# Mutations in a nanobody designed against a RelE/ParE family toxin

The starting design is a nanobody (VHH) modelled against a type II toxin-antitoxin RelE/ParE family toxin from an unclassified Zunongwangia. All structures and binding effects described here are computed, not measured.

Target: MAFKILITTEAKVDIAEGVEWYEDKSAGLGEKFLQDLDLQLNYISRFPEHFQTRDTGFREIGLDKFPYVIVYVFKSNNVIILAVFNTYQDPTKKP

Starting nanobody: EVQLVESGGGVVQPGGSLRLSCVASRIKGGLRFMAWYRQTPGNQRDWLATILLGGSTEYADSVKGRFTVSRDNAKNTVYLQMNSLRPEDTALYYCRDAYRDYWGQGTLVTVSS

A model of the two together, with the target as the first chain:
């Protein structure tokens, strides 16, 4: 059973910015970014509670091939996508 | 390197209110994923509230309805409005940039009659 995905306006902006950034790097790279994102969205639509709520109150799933995370909540049987963040904003903080 | 400075702590009576501020400096890309925590001696830090760049928020059940997190992007600042304070809210309060995993040094809140 797949639950409904709802994407906030802010998360749509995040996705569009990511697509544009990668497409500017190389033609077709934006599409690969979207494919990775869609794969992860499909996963959490079926298994929204697989990733536990973090000590921020939100759940996260990382993209497979791109350094991004999807920030979401599962409420009232909906998967609500709140942000799509680049994970390499400050490389000095990586473990 | 990001620096986070909390302020606004102090002594307040039960039922009172305080507003904490967390000012960020040397930040790149804005305050995308900011959170508040508190800690009492000998205990782990407890998560209280989070605010994302887009304005989405989440609250721990223990503070929901009493605490409100907000942001002023022009000032690189997040706030924690604390209402209906109780003695058990006495703690050191920290802000955190959860996106970059930076912490402030904390501001002390004491709730006592």
């Amino acid at each position: 059973m797949a639950f409904k995905i709802l994407i906030t306006t802010e998360a749509k902006v995040d996705i569009a910015e990511g697509v544009e950034w990668y497409e500017d790097k190389s033609a077709g790279l934006g599409e690969k970014f979207l494919q990775d994102l869609d794969l992860q969205l499909n996963y959490i639509s079926r298994f929204p509670e697989h990733f536990q709520t973090r000590d921020t109150g939100f759940r996260e799933i990382g993209l497979d091939k791109f350094p991004y995370v999807i920030v979401y909540v599962f409420k009232s049987n909906n998967v609500i996508i709140l942000a799509v963040f680049n994970t390499y904003q400050d490389p000095t903080k990586k473990p | 390197e990001v620096q986070l400075v909390e302020s606004g702590g102090g002594v307040v009576q039960p039922g009172g209110s305080l507003r904490l501020s967390c000012v960020a400096s040397r930040i790149k890309g804005g305050l995308r994923f900011m959170a508040w925590y508190r800690q009492t001696p000998g205990n782990q830090r407890d998560w209280l509230a989070t605010i994302l760049l887009g304005g989405s928020t989440e609250y721990a059940d223990s503070v929901k309805g009493r605490f409100t997190v907000s942001r002023d992007n022009a000032k690189n600042t997040v706030y924690l409005q604390m209402n209906s304070l109780r003695p058990e809210d006495t703690a050191l309060y920290y802000c955190r940039d959860a996106y970059r995993d930076y912490w402030g040094q904390g501001t002390l809140v004491t709730v006592s009659s």

Numbering runs sequentially along each chain. Binder Y37, W47 and T50 cradle the target's D55–F58 loop, while F33 and L52 cover a hydrophobic patch including target F58, L82 and F85. Binder R32, E58 and R96 form salt bridges with target D14, K75 and D55, respectively, and CDR3 reaches the target's C-terminal tail.

Each candidate mutates the incumbent, the best design up to that point.

## S56G, D101S, Y102F

S56 in CDR2 grazes target F58 and L82. In CDR3, D101 grazes target K93, and Y102 hydrogen-bonds to target D90 and T92. These mutations yield a far looser predicted binder, with no reliable pose. Losing the tyrosine hydroxyl may contribute.

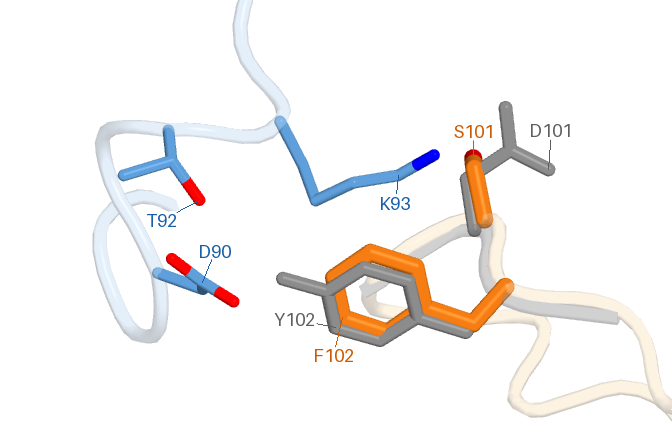
Y102F and D101S overlaid on the incumbent's pose near target D90, T92 and K93, with old side chains gray, new ones orange and target residues blue. Here and below, any dashes link polar atoms that lie close in one sampled model; the text counts only contacts that most of the models share.

## T50E, S56T, E58K

In CDR2, T50 hydrogen-bonds to the target T56 backbone, S56 is peripheral, and E58 pairs with target K75. This variant is predicted to be much the weaker binder and cannot be placed with confidence. Lysine could repel target K75, and glutamate may crowd the loop.

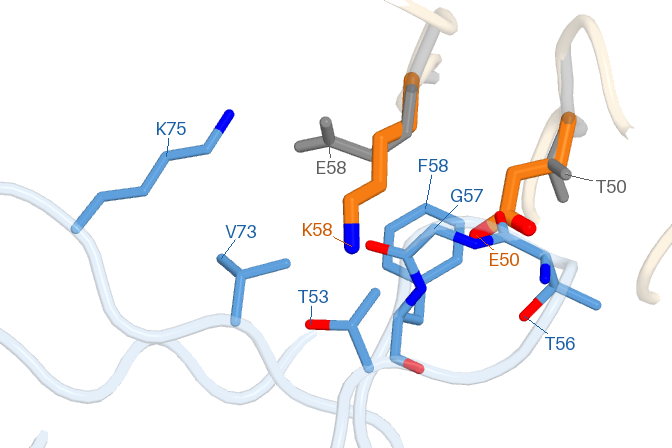
E58K and T50E overlaid on the incumbent's pose near target T56, F58 and K75.

## R32K, F33Y

In CDR1, R32 pairs with target D14 and leans on F85, while F33 contacts target T56, F58 and F85. The variant is predicted to associate more readily and becomes the incumbent.

K32 keeps target F85 but loses the salt bridge, and CDR3 sheds some tail contact. Y33 retains the ring contacts and adds hydrogen bonds to target T56 and E60. Its hydroxyl plausibly suits this polar edge of the patch, although neither mutation is tested alone.

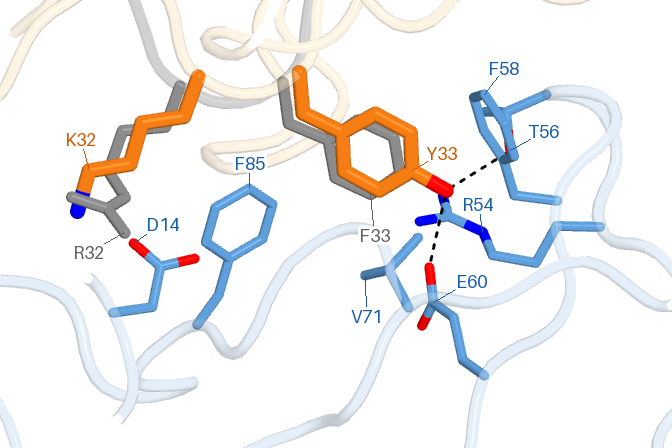
F33Y and R32K with target D14, T56, E60 and F85.

## K32W, L52I, A98Q

K32 rests on target F85, L52 on target F58 and L82, and A98 in CDR3 skims target R54 and T56. Mutating them gives a far looser predicted binder with no dependable pose. Added bulk or branching may fit poorly.

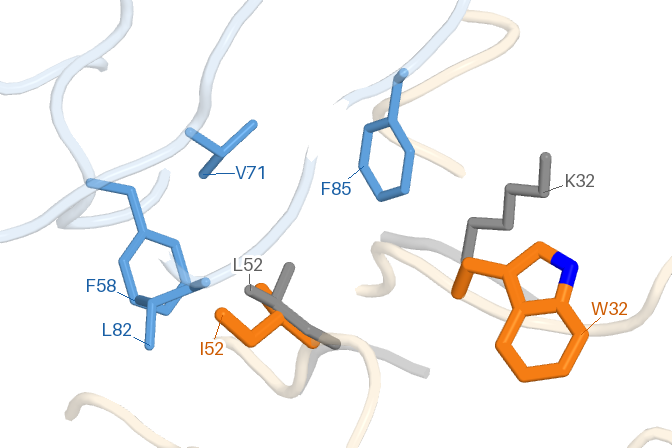
L52I and K32W overlaid on the incumbent's pose near target F58, L82 and F85.

## T50D, A98T, R100P

T50 bonds to the target T56 backbone, while A98 and R100 lightly touch target R54 and Q89, respectively. Predicted binding is much weaker, and the pose is uncertain. Aspartate may be costly to bury, and proline could distort CDR3.

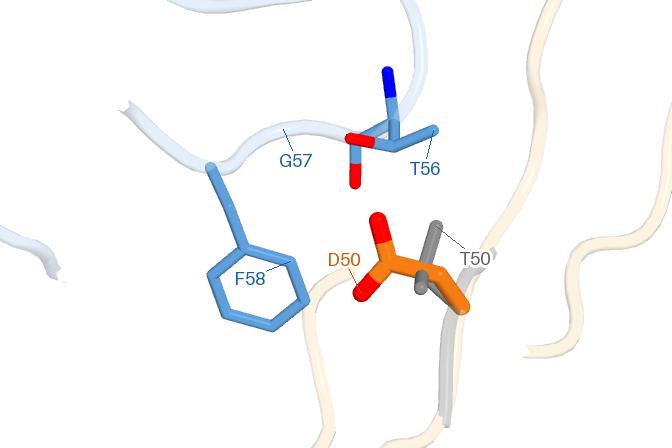
T50D overlaid on the incumbent's pose near target T56, G57 and F58.

## A98Q

A98 makes only glancing contact with target R54 and T56. The glutamine variant is predicted to associate far less readily. Q98 lies against target T56, and binder R96 loses its proximity to target R54. These contacts hardly explain so large a loss, but the position may have room only for a small residue.

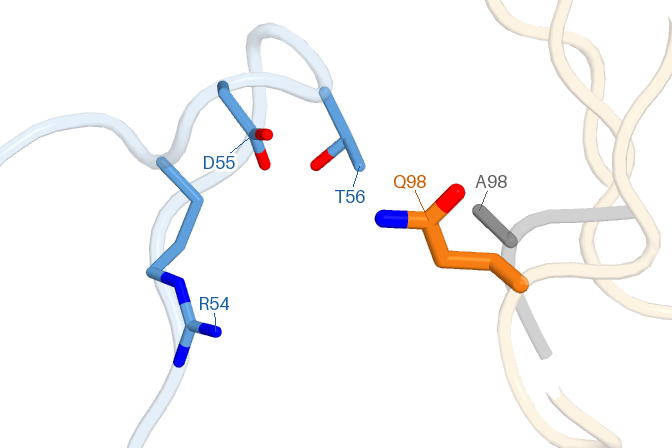
A98Q with target R54, D55 and T56.

## K28T, L53Y, S56A

K28 in CDR1 and L53 in CDR2 have no consistent target contact, and S56 now touches target L82. The mutations yield a tighter predicted binder, and all are carried forward. T28 and Y53 also lack consistent contacts, while A56 stays against target L82. A methyl group may suit that leucine, but the contacts leave the gain unexplained.

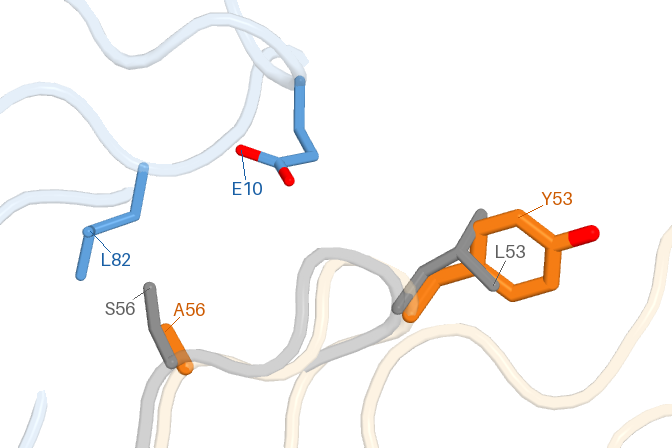
L53Y and S56A with target E10 and L82.

## Y99L

Y99 in CDR3 lies against target F85, N86 and Q89 and hydrogen-bonds to the N86 backbone. The leucine variant is the stronger predicted binder and becomes the incumbent.

L99 keeps only target F85. Binder A98 gains a backbone hydrogen bond to target R54, and binder Y33 trades contact with target F58 for closer contact with E60. A smaller hydrophobic side chain may let CDR3 settle against the target loop.

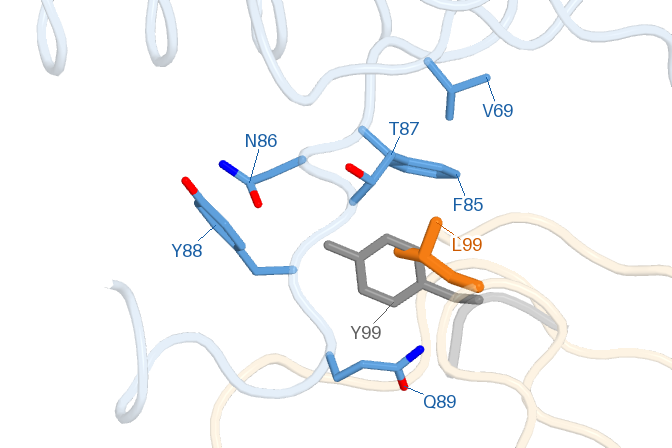
Y99L with target F85, N86 and Q89.

## A56I, T57M, R100T

A56 touches target L82, T57 grazes target F58, and R100 now bonds to the target Q89 backbone. The variant is predicted to associate less readily. I56 adds contact with target F58, but M57 finds no regular partner and T100 loses the hydrogen bond, which may outweigh that addition.

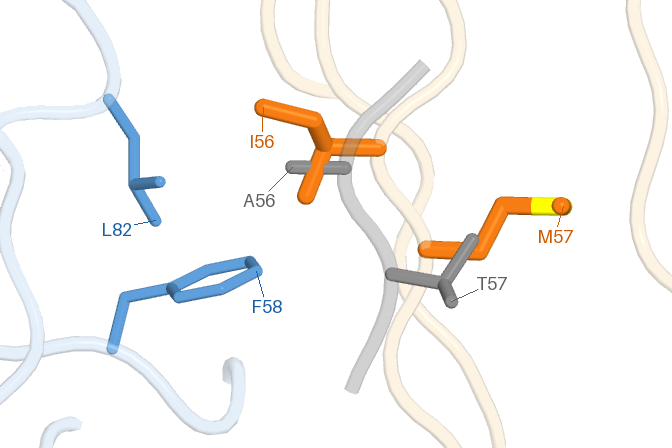
A56I and T57M with target F58 and L82.

## L52I, G54P

L52 sits against target F58 and L82, and G54 in CDR2 brushes target E10. These mutations yield a looser predicted binder. I52 exchanges target L82 for V71 and F85, while P54 presses on target E10. Branching and proline's rigidity could each strain CDR2.

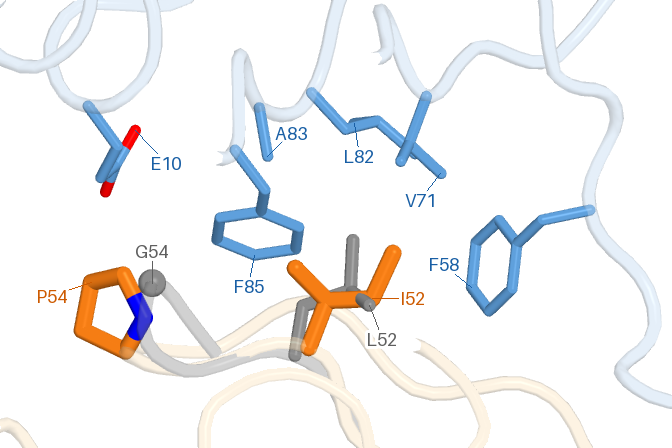
L52I and G54P with target E10, F58, V71, L82 and F85.

## K32R, R96Q, Y102V

K32 contacts target F85, R96 pairs with target D55 near the like-charged R54, and Y102 now only skims target Q89. This variant is much the weaker predicted binder. R32 recovers the salt bridge to target D14, but Q96 loses the one to D55, and V102 drifts out of contact. The D55 pairing may matter more.

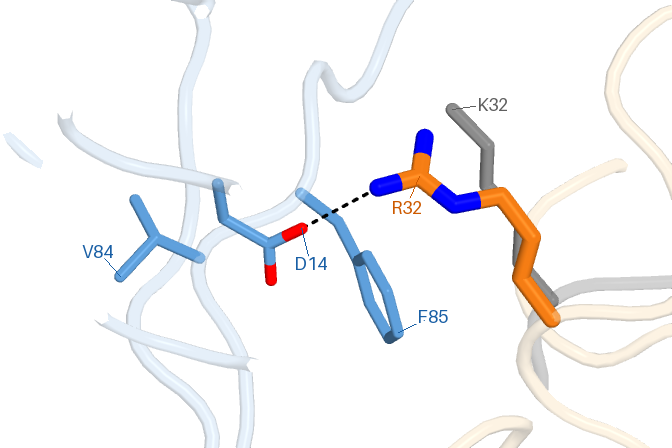
K32R with target D14, V84 and F85.

## L52F

L52 occupies the patch at target F58 and L82. With phenylalanine, predicted association is far less favorable. F52 keeps both partners and reaches target V71, while binder Y33 loses its close fit against target E60. The ring probably crowds a site that leucine already fills.

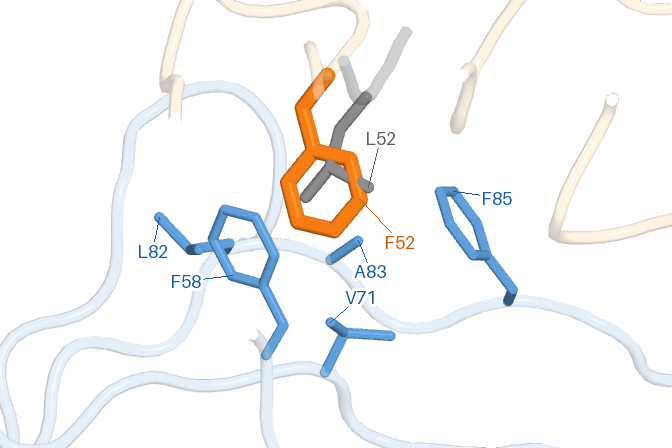
L52F with target F58, V71 and L82.

## T28K, Y33F, A56S

T28 now touches target T92, Y33 hydrogen-bonds to target T56 and E60, and A56 meets target L82. These reversions yield a looser predicted binder. K28 merely grazes target Q89, S56 retains L82, and F33 keeps its packing without the hydrogen bonds. Binder A98 also loses its bond to target R54. These polar losses may contribute.

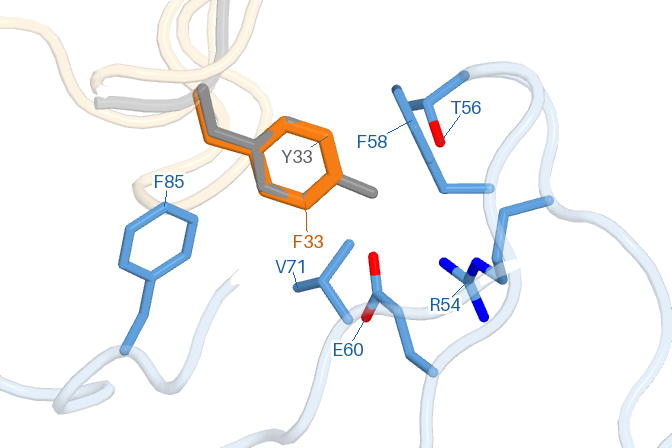
Y33F with target R54, T56, E60 and F85.

## Y33F, L52I

Y33 bonds to target T56 and E60, and L52 spans target F58 and L82. Predicted binding is much weaker. F33 loses the hydrogen bonds, I52 retains only target F58, and binder A98 again loses its bond to target R54. Polar and hydrophobic anchoring appear to suffer together.

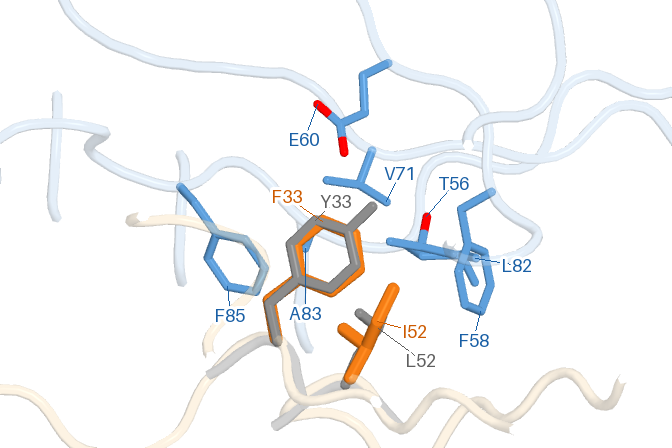
Y33F and L52I with target T56, F58, E60 and L82.

## Y33M, L99Y

Y33 contacts target T56, E60, V71 and F85, and L99 also rests on F85. The variant is predicted to associate about as readily as the incumbent, which is retained.

M33 keeps target T56 and V71, while Y99 hydrogen-bonds to target N86 and reaches Y88. These gains may offset the hydrogen bonds lost at binder positions 33 and 98, suggesting that the preferred residue at 99 depends on the one at 33.

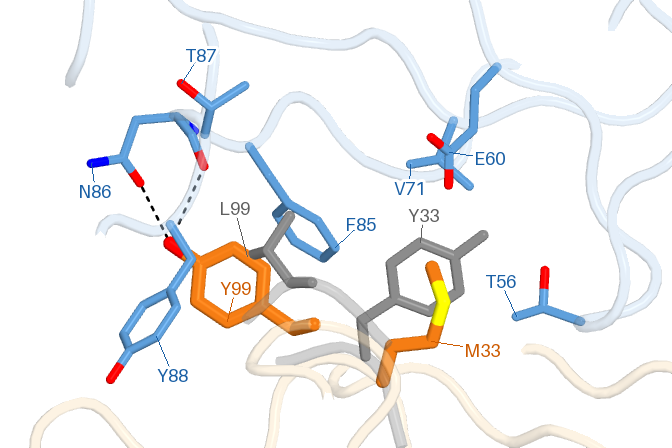
Y33M and L99Y with target T56, V71, F85, N86 and Y88.

## E58L, R96D, A98Y

E58 pairs with target K75, R96 pairs with target D55, and A98 bonds to target R54. The mutations yield a far looser predicted binder without a credible pose. Likely causes include removing both salt bridges, placing aspartate near target D55 and enlarging position 98.

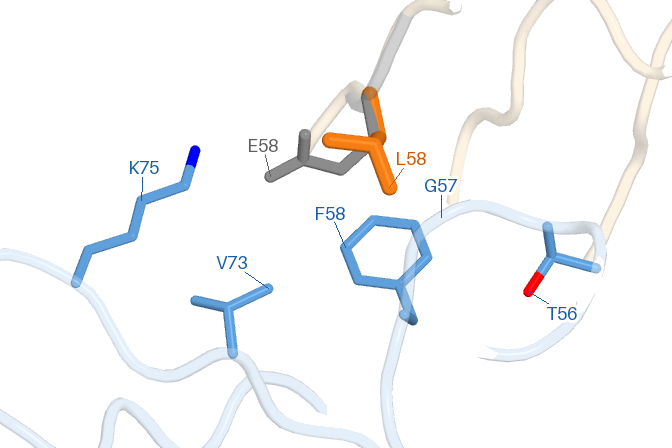
E58L overlaid on the incumbent's pose near target F58, V73 and K75.

## K32R, A56R

K32 lies against target F85 and A56 against target L82. This variant is the weaker predicted binder. Both arginines keep those partners, and neither forms a salt bridge. Charge beside target L82 may be unfavorable, though the contacts do not establish this.

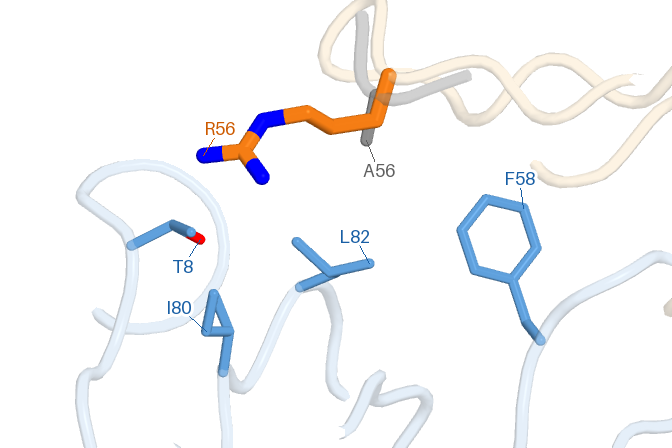
A56R with target T8, F58, I80 and L82.

## K32V, A56L, A98L

K32 and A56 touch target F85 and L82, respectively, and A98 bonds to target R54. Predicted association is far less favorable, and no trustworthy pose emerges. Leucine may overfill position 98, as glutamine appears to.

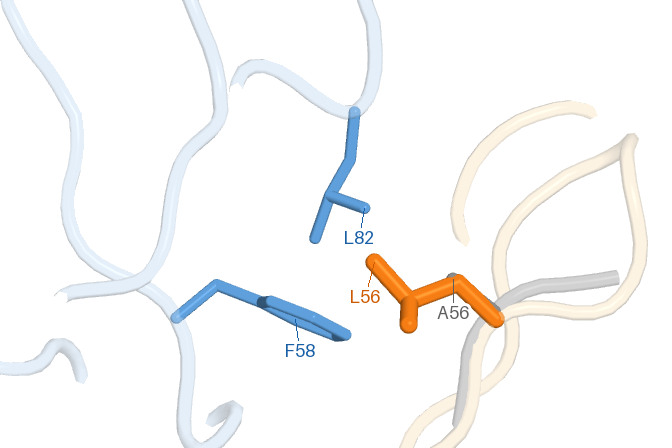
A56L overlaid on the incumbent's pose near target F58 and L82.

## Y33N, T50Y, A56T

Y33 and T50 both hydrogen-bond to target T56, and A56 touches target L82. The mutations yield a far looser predicted binder in a different pose. N33 only grazes target E10 and L82, Y50 lies on target G57, F58 and V73, and binder T56 meets target K75. Removing one ring and adding another probably unseats the loop.

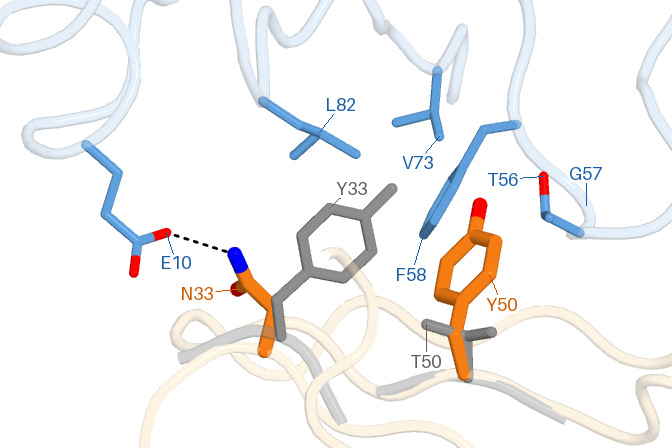
Y33N and T50Y near target E10, G57, F58 and V73, with the incumbent overlaid on the new pose.

## The final design

The best design carries K28T, R32K, F33Y, L53Y, S56A and Y99L. It is predicted to bind far better than the starting nanobody, with a confidently modelled interface.

Final nanobody: EVQLVESGGGVVQPGGSLRLSCVASRITGGLKYMAWYRQTPGNQRDWLATILYGGATEYADSVKGRFTVSRDNAKNTVYLQMNSLRPEDTALYYCRDALRDYWGQGTLVTVSS

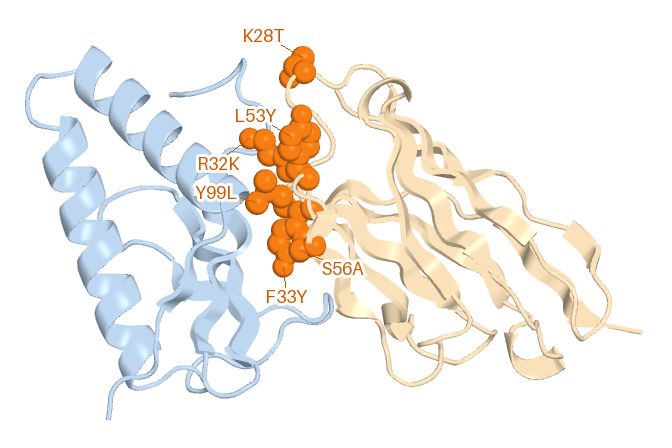
The final complex, with the target pale blue, the binder pale orange and side chains that differ from the start as orange spheres.

## What the target wants from a binder

The predictions favor a close grip on the target's R54–F58 loop. Binder Y37 and T50 hydrogen-bond to its backbone, W47 covers it, and a small alanine at 98 bonds to target R54. Opposite charges flank this grip, with binder R96 facing target D55 and binder E58 facing target K75. The salt bridge to target D14 appears dispensable.

On the hydrophobic patch, the predictions favor moderate size: binder L52 against target F58 and L82, A56 against L82, and L99 beside K32 against F85. Tyrosine at 33 links this patch to target T56 and E60, although methionine there performs comparably when paired with tyrosine at 99. Binder T28 and R100 add contacts with the target's tail.

The clearest things to avoid are glutamine at 98 and phenylalanine at 52, each of which alone greatly weakens predicted binding. Other enlargements at 98, isoleucine at 52, replacing T50 and removing the charge pairs at 58 or 96 also fare poorly, though only tested alongside other mutations.